# Reshaping a minibinder for ribosomal protein eS24

A phenylalanine sits beside a leucine at the end of a helix in small ribosomal subunit protein eS24, from a Candidatus Bathyarchaeota archaeon. An 82-residue minibinder was modelled against this pair and the charged surface around it. All structures here were computed, and every effect on binding is a prediction rather than a measurement.

Target sequence: MSERKFELNIVSDQPNPAVGRREICFEVHHEQSSTPTRLEVKEKLAAKLNADPSTLIIEKMVTKVNSWKTVGTAYLYDSAERAKLFTPKHILRKEFPEEAKAEEKAGEGEAEKAEKGGEEG

Starting binder: SPLEEYERRFERRMRLYLEFIREPPAEAHLLVDNIIDNLRDVPRGLRRIAIRWFRRFIELFREQGNERYARRFERELRRFQQ

Structure prediction before any mutation:
């Protein structure tokens, strides 16, 4: 198959005005297909929310064992800057891996670059 | 340079955090963890700048009467300087 198929459903969408974000629970159904990547889900979720992907942070995604169903939590912020202020660094590394690589090169990125196993989902 | 670019983005981020917590919302606890993480994780070339920002946040929390956060940041600064 040349194209990955999945359906994305928003389960809940709760505003948090104190933080300036919407807190979103979603489900991905990918029957007869491999689990979609974080990027693929982020793009489809952003399109469904009519939002800039830079303002959308997927906090977590978990695929049910022996199923075609993935569940997740995402935050849609008022701005990309606000997203980066409120998002823990380990999640920012997942969401913006190229920026994380640049920061590692400015600091101590040589050891992780030499060791393939430094990346985590 | 990559370090100068990092420093510029870091300084801007710290200013944004400072501006936001001047009127601390009910969700301030979501930011203090991130602020401390950002300060602790600076490259070695920026440790002096991080210490300066630790002190700025401590001063701000004291001006606000928030001794709990001020003391927390003092503990993190001591750990950072060890």
């Amino acid at each position: 198959m040349s194209e990955r198929k999945f359906e994305l459903n928003i389960v809940s969408d709760q505003p948090n005005p104190a933080v300036g974000r919407r807190e979103i629970c979603f489900e991905v159904h990918h029957e007869q297909s491999s689990t979609p990547t974080r990027l693929e889900v982020k793009e489809k979720l952003a399109a469904k929310l009519n939002a800039d992907p830079s303002t959308l942070i997927i906090e977590k995604m978990v695929t049910k064992v022996n199923s075609w169903k993935t569940v997740g939590t995402a935050y849609l912020y008022d701005s990309a800057e606000r997203a980066k202020l409120f998002t823990p660094k380990h999640i920012l590394r997942k969401e913006f891996p190229e920026e994380a690589k640049a920061e590692e090169k400015a600091g101590e990125g040589e050891a992780e670059k030499a060791e393939k196993g430094g990346e985590e989902g | 340079s990559p370090l100068e670019e990092y420093e510029r983005r870091f300084e801007r981020r710290m200013r944004l955090y400072l501006e936001f917590i001047r009127e601390p919302p009910a969700e301030a606890h979501l930011l203090v963890d991130n602020i401390i993480d950002n300060l602790r994780d600076v490259p070695r070339g920026l440790r002096r700048i991080a210490i300066r920002w630790f002190r700025r946040f401590i001063e701000l929390f004291r001006e606000q009467g928030n001794e709990r956060y001020a003391r927390r940041f003092e503990r993190e600064l001591r750990r950072f300087q060890q």

Each candidate was made from, and compared with, the best design so far, called the reference. Substitutions are always in the binder.

## Tyr17→Val + Glu27→Phe

Tyr17, in the binder's first helix, lay against target Leu85 and hydrogen-bonded to its backbone, while loop residue Glu27 touched target Val19. The candidate underperformed badly in silico. No reliable binding pose emerged, and the two effects could not be separated.

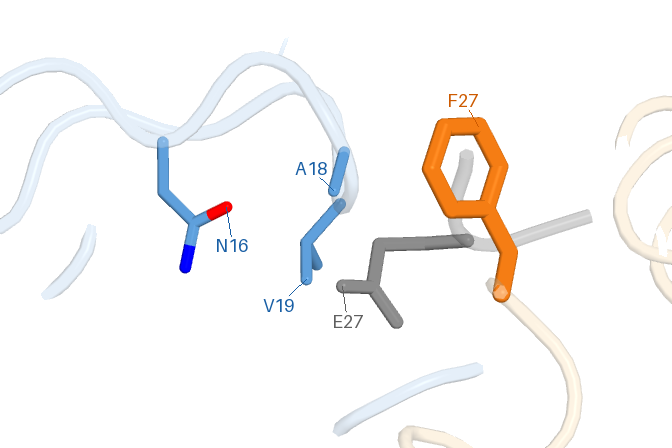
Glu27→Phe near target Asn16, Ala18 and Val19, with the old side chain gray, the new one orange and target residues blue. Throughout, dashed lines are the polar contacts of just the one model drawn; a bond that most other predictions lack is treated as absent in the text.

## Leu31→Met

Leu31, in the second helix, rested on target Leu85 and Phe86. Methionine was computed to be unfavorable. It kept Phe86 but lost Leu85, although binder Pro2 gained target Ala106. Branched leucine may fit this hydrophobic pair better than a flexible, unbranched chain.

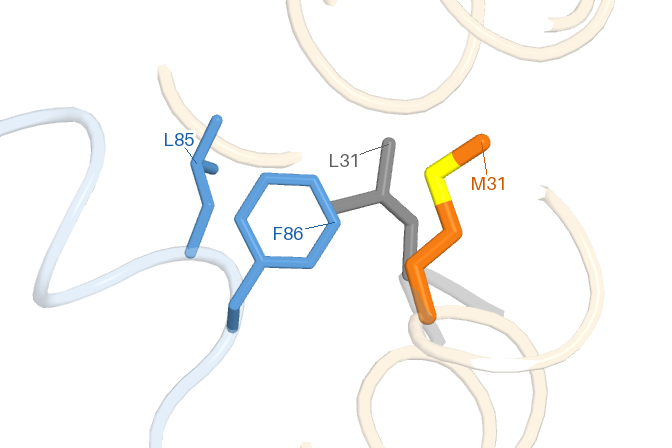
Leu31→Met beside target Leu85 and Phe86.

## Leu31→Tyr

The same leucine over target Leu85 and Phe86 became tyrosine. This was computed to be strongly unfavorable. The binder had no dependable placement, perhaps because the bulky, polar-tipped ring could not be accommodated.

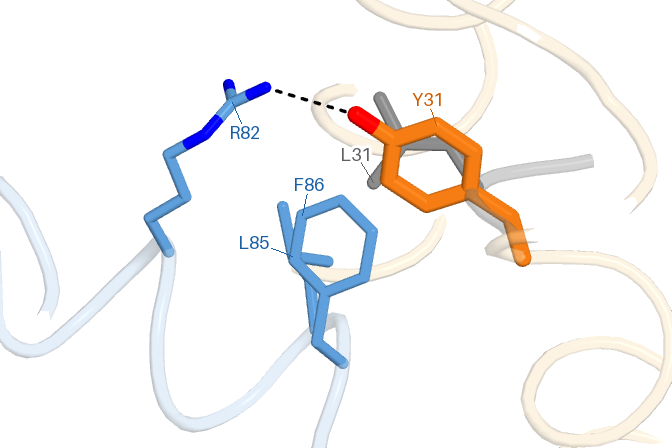
Leu31→Tyr with target Arg82, Leu85 and Phe86.

## Leu16→Glu + Leu31→Glu

First-helix Leu16 shared target Leu85 with Leu31, which also touched target Phe86. The double substitution underperformed severely in silico. No convincing complex formed. Burying carboxylates against hydrophobic side chains is costly, a plausible problem at either position.

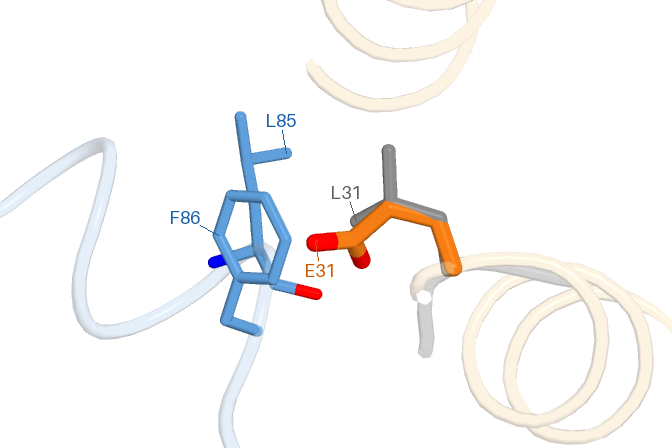
Leu31→Glu, laid onto the reference pose, with target Leu85 and Phe86.

## Asp41→Glu

Second-helix Asp41 formed a salt bridge with target Lys89. Lengthening it was computed to be neutral, so aspartate stayed. Glutamate kept the bridge and also paired with target Arg93, while binder Pro2 and Tyr6 met target Ala106. Exposed salt bridges often add little, which may apply here.

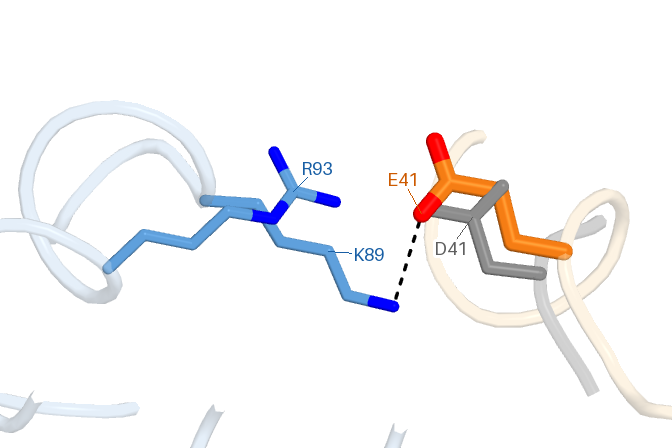
Asp41→Glu with target Lys89 and Arg93.

## Phe20→Leu + Leu31→Asp

First-helix Phe20 leaned on target Arg82 and Phe86, and Leu31 covered target Leu85 and Phe86. The pair was computed to be highly unfavorable. The pose became uncertain. Charge at position 31 was again a likely culprit, though losing the aromatic ring may have contributed.

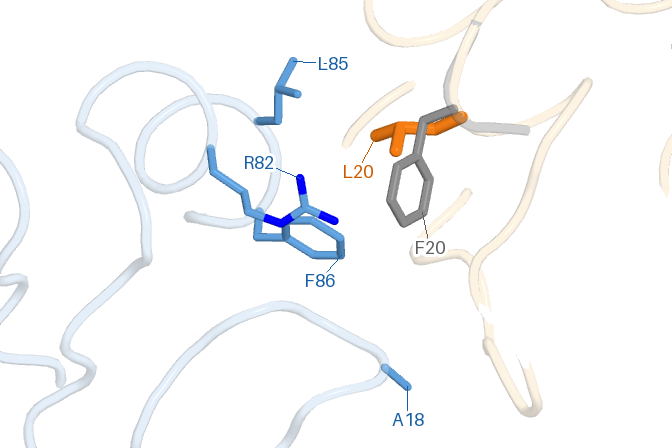
Phe20→Leu, laid onto the reference pose, with target Ala18, Arg82, Leu85 and Phe86.

## Pro24→Tyr

Pro24, in the loop between the first and second helices, had no consistent target contact. Tyrosine outperformed it by a wide margin in silico, and this candidate became the reference.

The new ring settled against target Ala18. Meanwhile, binder Phe20 left target Arg82, and binder Asn34 lost its hydrogen bond to the target's Phe86 backbone. Covering more of the target's loop probably helped, and removing proline may also have let the binder's loop adjust.

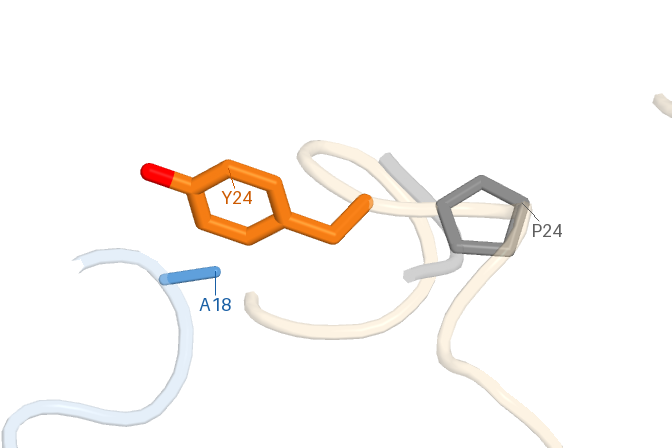
Pro24→Tyr near target Ala18, with the old binder laid onto the new pose.

## Leu3→Ala

Leu3, early in the first helix, touched target Glu110. Trimming it made little computed difference and was not retained. Alanine only grazed target Ala106, but binder Tyr6 gained target Ala106 and Gly107, and binder Arg9 paired with target Glu103. The leucine appeared dispensable.

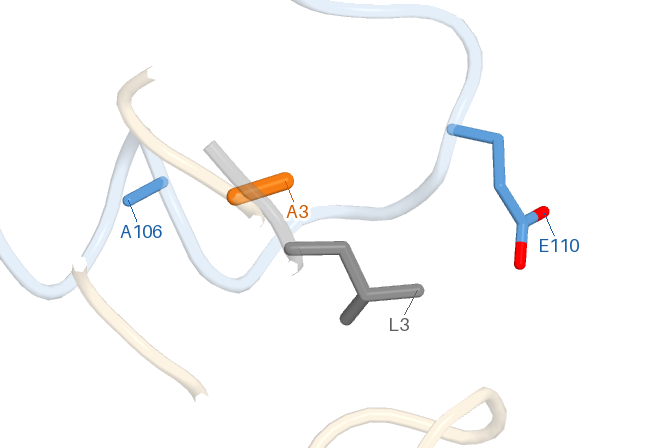
Leu3→Ala with target Ala106 and Glu110.

## Tyr17→Ala

Tyr17 still contacted both the side chain and backbone of target Leu85. Alanine performed about equally in silico, leaving the reference unchanged. It lost the hydrogen bond and merely brushed Leu85, while binder Leu31 and Pro2 gained contacts with target Leu85 and Ala106, respectively. This suggests the earlier Tyr17→Val + Glu27→Phe result involved more than losing tyrosine, although that candidate lacked Tyr24.

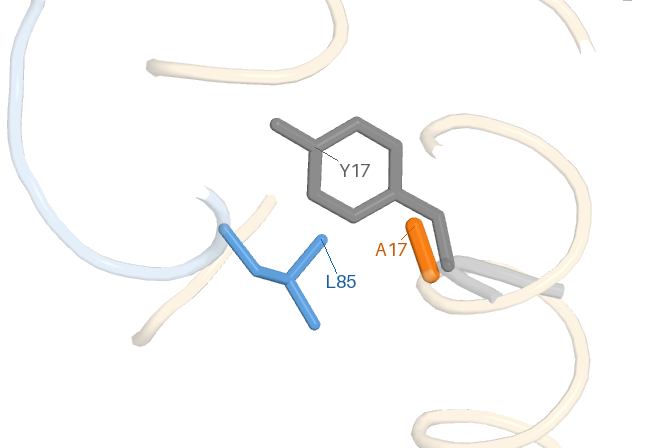
Tyr17→Ala beside target Leu85.

## Tyr17→Arg + Leu30→Tyr

Tyr17, on target Leu85, changed together with second-helix Leu30, which lay against target Phe86. The combination was computed to be favorable, and both substitutions joined Tyr24 in the reference.

Arg17 preserved the Leu85 contacts and added a hydrogen bond to the target's Lys84 backbone. Tyr30 kept Phe86, reached target Val19 and hydrogen-bonded to target Asn16. Binder Pro2 and Tyr6 also gained target Ala106, and binder Arg9 met target Glu99. Arginine plausibly suits the exposed carbonyls at a helix end, and tyrosine the polar rim of a hydrophobic patch, but neither could be credited alone.

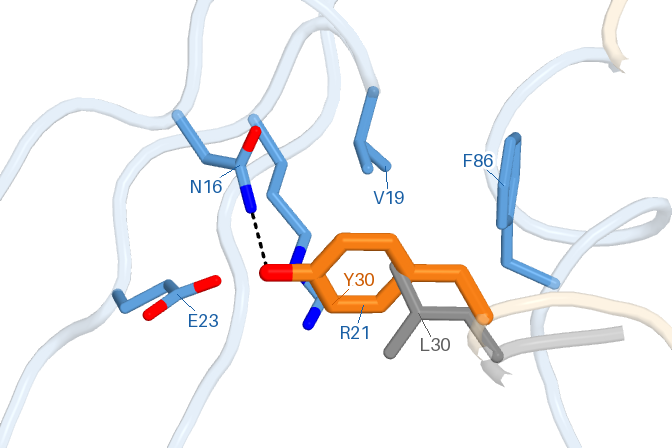
Leu30→Tyr among target Asn16, Val19, Arg21, Glu23 and Phe86.

## Arg13→Tyr + Tyr30→His

First-helix Arg13 bridged to target Glu99 and lay along target Leu85 and the like-charged Lys84. Tyr30 contacted target Asn16, Val19 and Phe86. This candidate underperformed in silico.

Tyr13 touched target Glu81, Lys84 and Leu85 without a salt bridge, and His30 kept the hydrophobic contacts without the Asn16 hydrogen bond. Binder Arg9 also stopped resting against Glu99. Either lost polar interaction could have outweighed any relief of charge repulsion.

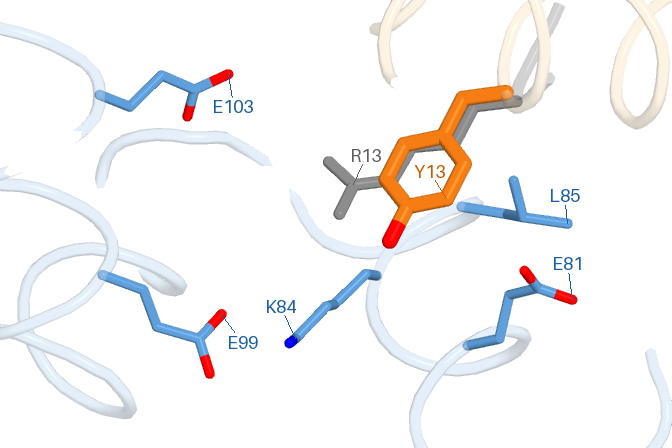
Arg13→Tyr with target Glu81, Lys84, Leu85, Glu99 and Glu103.

## Glu27→Arg + Asn38→Trp

Glu27 now only skimmed target Ala18, and second-helix Asn38 touched target Lys89. Replacing both was computed to be strongly unfavorable.

Arg27 contacted Ala18 and hydrogen-bonded to its backbone, while Trp38 kept Lys89 and added target Glu103. However, binder Phe20 lost target Ala18 and Val19, and binder Tyr24 lost Ala18. The new contacts may have displaced more valuable aromatic packing, though which substitution was responsible remained unclear.

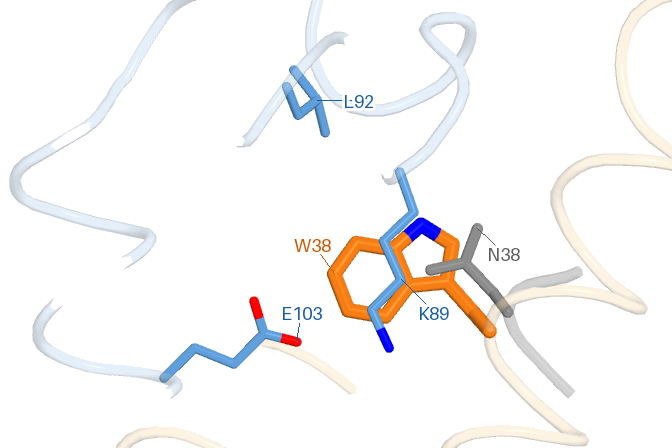
Asn38→Trp with target Lys89, Leu92 and Glu103.

## Pro2→His

Pro2, at the start of the first helix, sat against target Lys105 and Ala106. Histidine roughly matched it in silico and was not adopted. It touched the same residues, suggesting a tolerant edge of the interface.

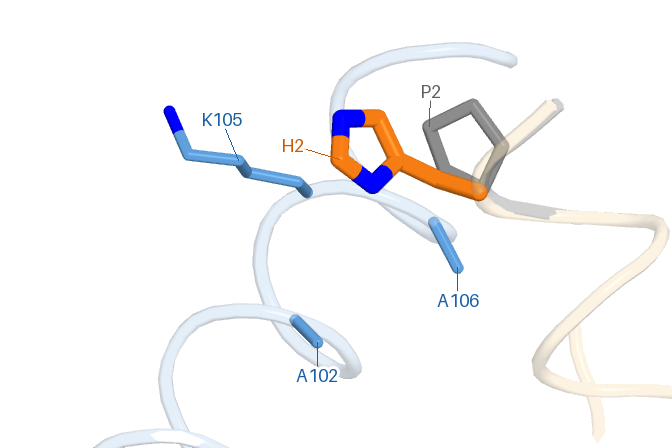
Pro2→His near target Ala102, Lys105 and Ala106.

## Leu3→Ile

In this reference, Leu3 made only glancing contact with target Ala106 and Glu110. The substitution was computed to be neutral, and leucine stayed. Isoleucine rested on Glu110, binder Arg9 bridged to target Glu103, and binder Pro43 met target Gly107. As with alanine, position 3 seemed to matter little.

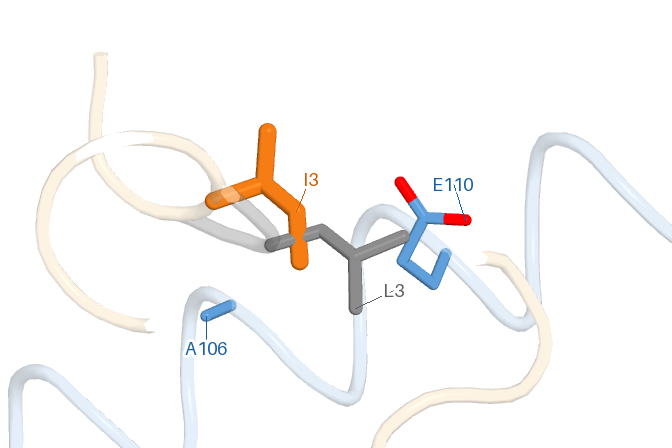
Leu3→Ile with target Ala106 and Glu110.

## Arg13→Met + Leu16→Glu

Arg13 contacted target Lys84, Leu85 and Glu99, while Leu16 lay against target Glu81 and Leu85. In silico, the candidate underperformed the reference.

Met13 kept Lys84 and Leu85, and Glu16 kept only Leu85. Binder positions 9 and 13 both lost their bridges to Glu99, although Arg9 gained target Glu103 and binder Pro43 gained target Gly107. The lost charge pairing, or a new acid near Glu81, could explain the decline.

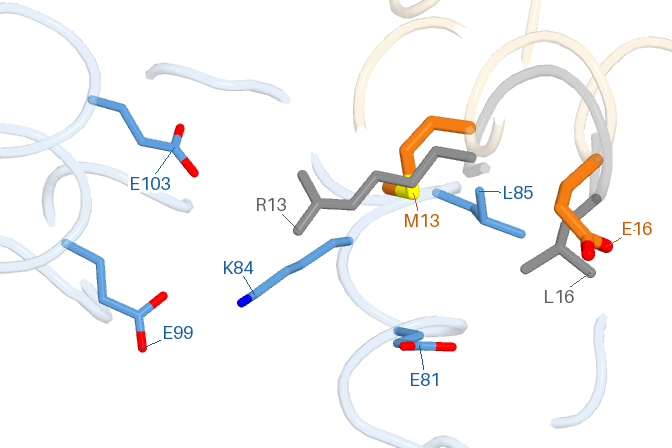
Arg13→Met + Leu16→Glu with target Glu81, Lys84, Leu85, Glu99 and Glu103.

## Arg17→Trp

Arg17 hydrogen-bonded to the backbone of target Lys84 and Leu85 and rested on Leu85. Tryptophan was computed to be unfavorable.

It retained the Leu85 contacts but not the Lys84 bond. Binder Arg9 lost target Glu99, binder Arg13 moved from Lys84 to pair with target Glu103, and binder Pro43 touched target Gly107. Arginine's advantage may lie in its backbone bonding, the surrounding charge network, or both.

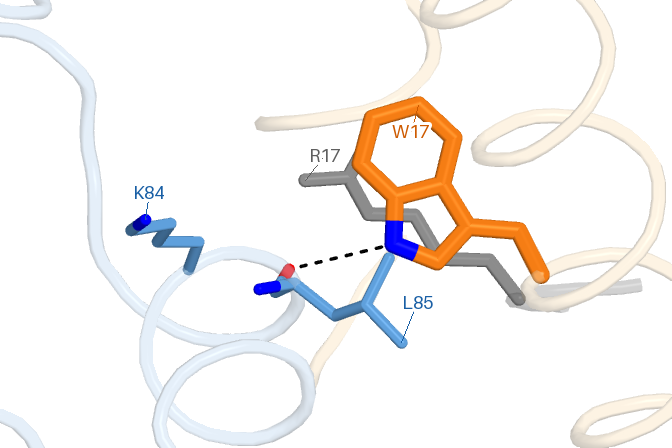
Arg17→Trp beside target Lys84 and Leu85.

## The final design: Tyr17→Arg + Pro24→Tyr + Leu30→Tyr

The best design carried these three substitutions. It far outperformed the starting binder in silico, with a confidently predicted interface.

Final binder: SPLEEYERRFERRMRLRLEFIREYPAEAHYLVDNIIDNLRDVPRGLRRIAIRWFRRFIELFREQGNERYARRFERELRRFQQ

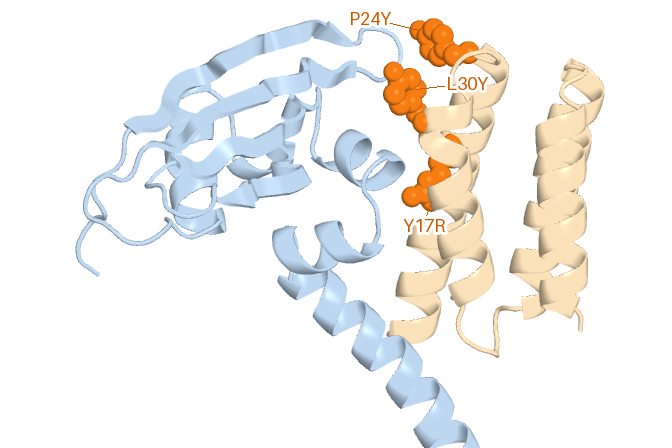
The final complex, with the target pale blue, the binder pale orange and the side chains of Arg17, Tyr24 and Tyr30 as orange spheres.

## What this target wants from a binder

The predictions favor hydrophobic cover for target Leu85 and Phe86, supplied by binder Leu16, Phe20 and Leu31. Position 31 preferred leucine to methionine and especially to tyrosine. The clearest single gain came from binder Tyr24, which extended that cover to target Ala18.

Around this core, the predictions favor binder Arg17 bonding to the target's Lys84 and Leu85 backbone, together with binder Tyr30 reaching target Asn16. The best model also paired binder Arg9 and Arg13 with target Glu99, binder Arg12 with target Glu81, and binder Asp41 with target Lys89. Glutamate served about equally at position 41, and positions 2 and 3 tolerated the changes tried.

Judging from paired substitutions, it seems best to avoid acids at binder positions 16 and 31, loss of the bridges to target Glu99, and changes that pull binder Phe20 and Tyr24 off the target's loop, even when they add contacts elsewhere.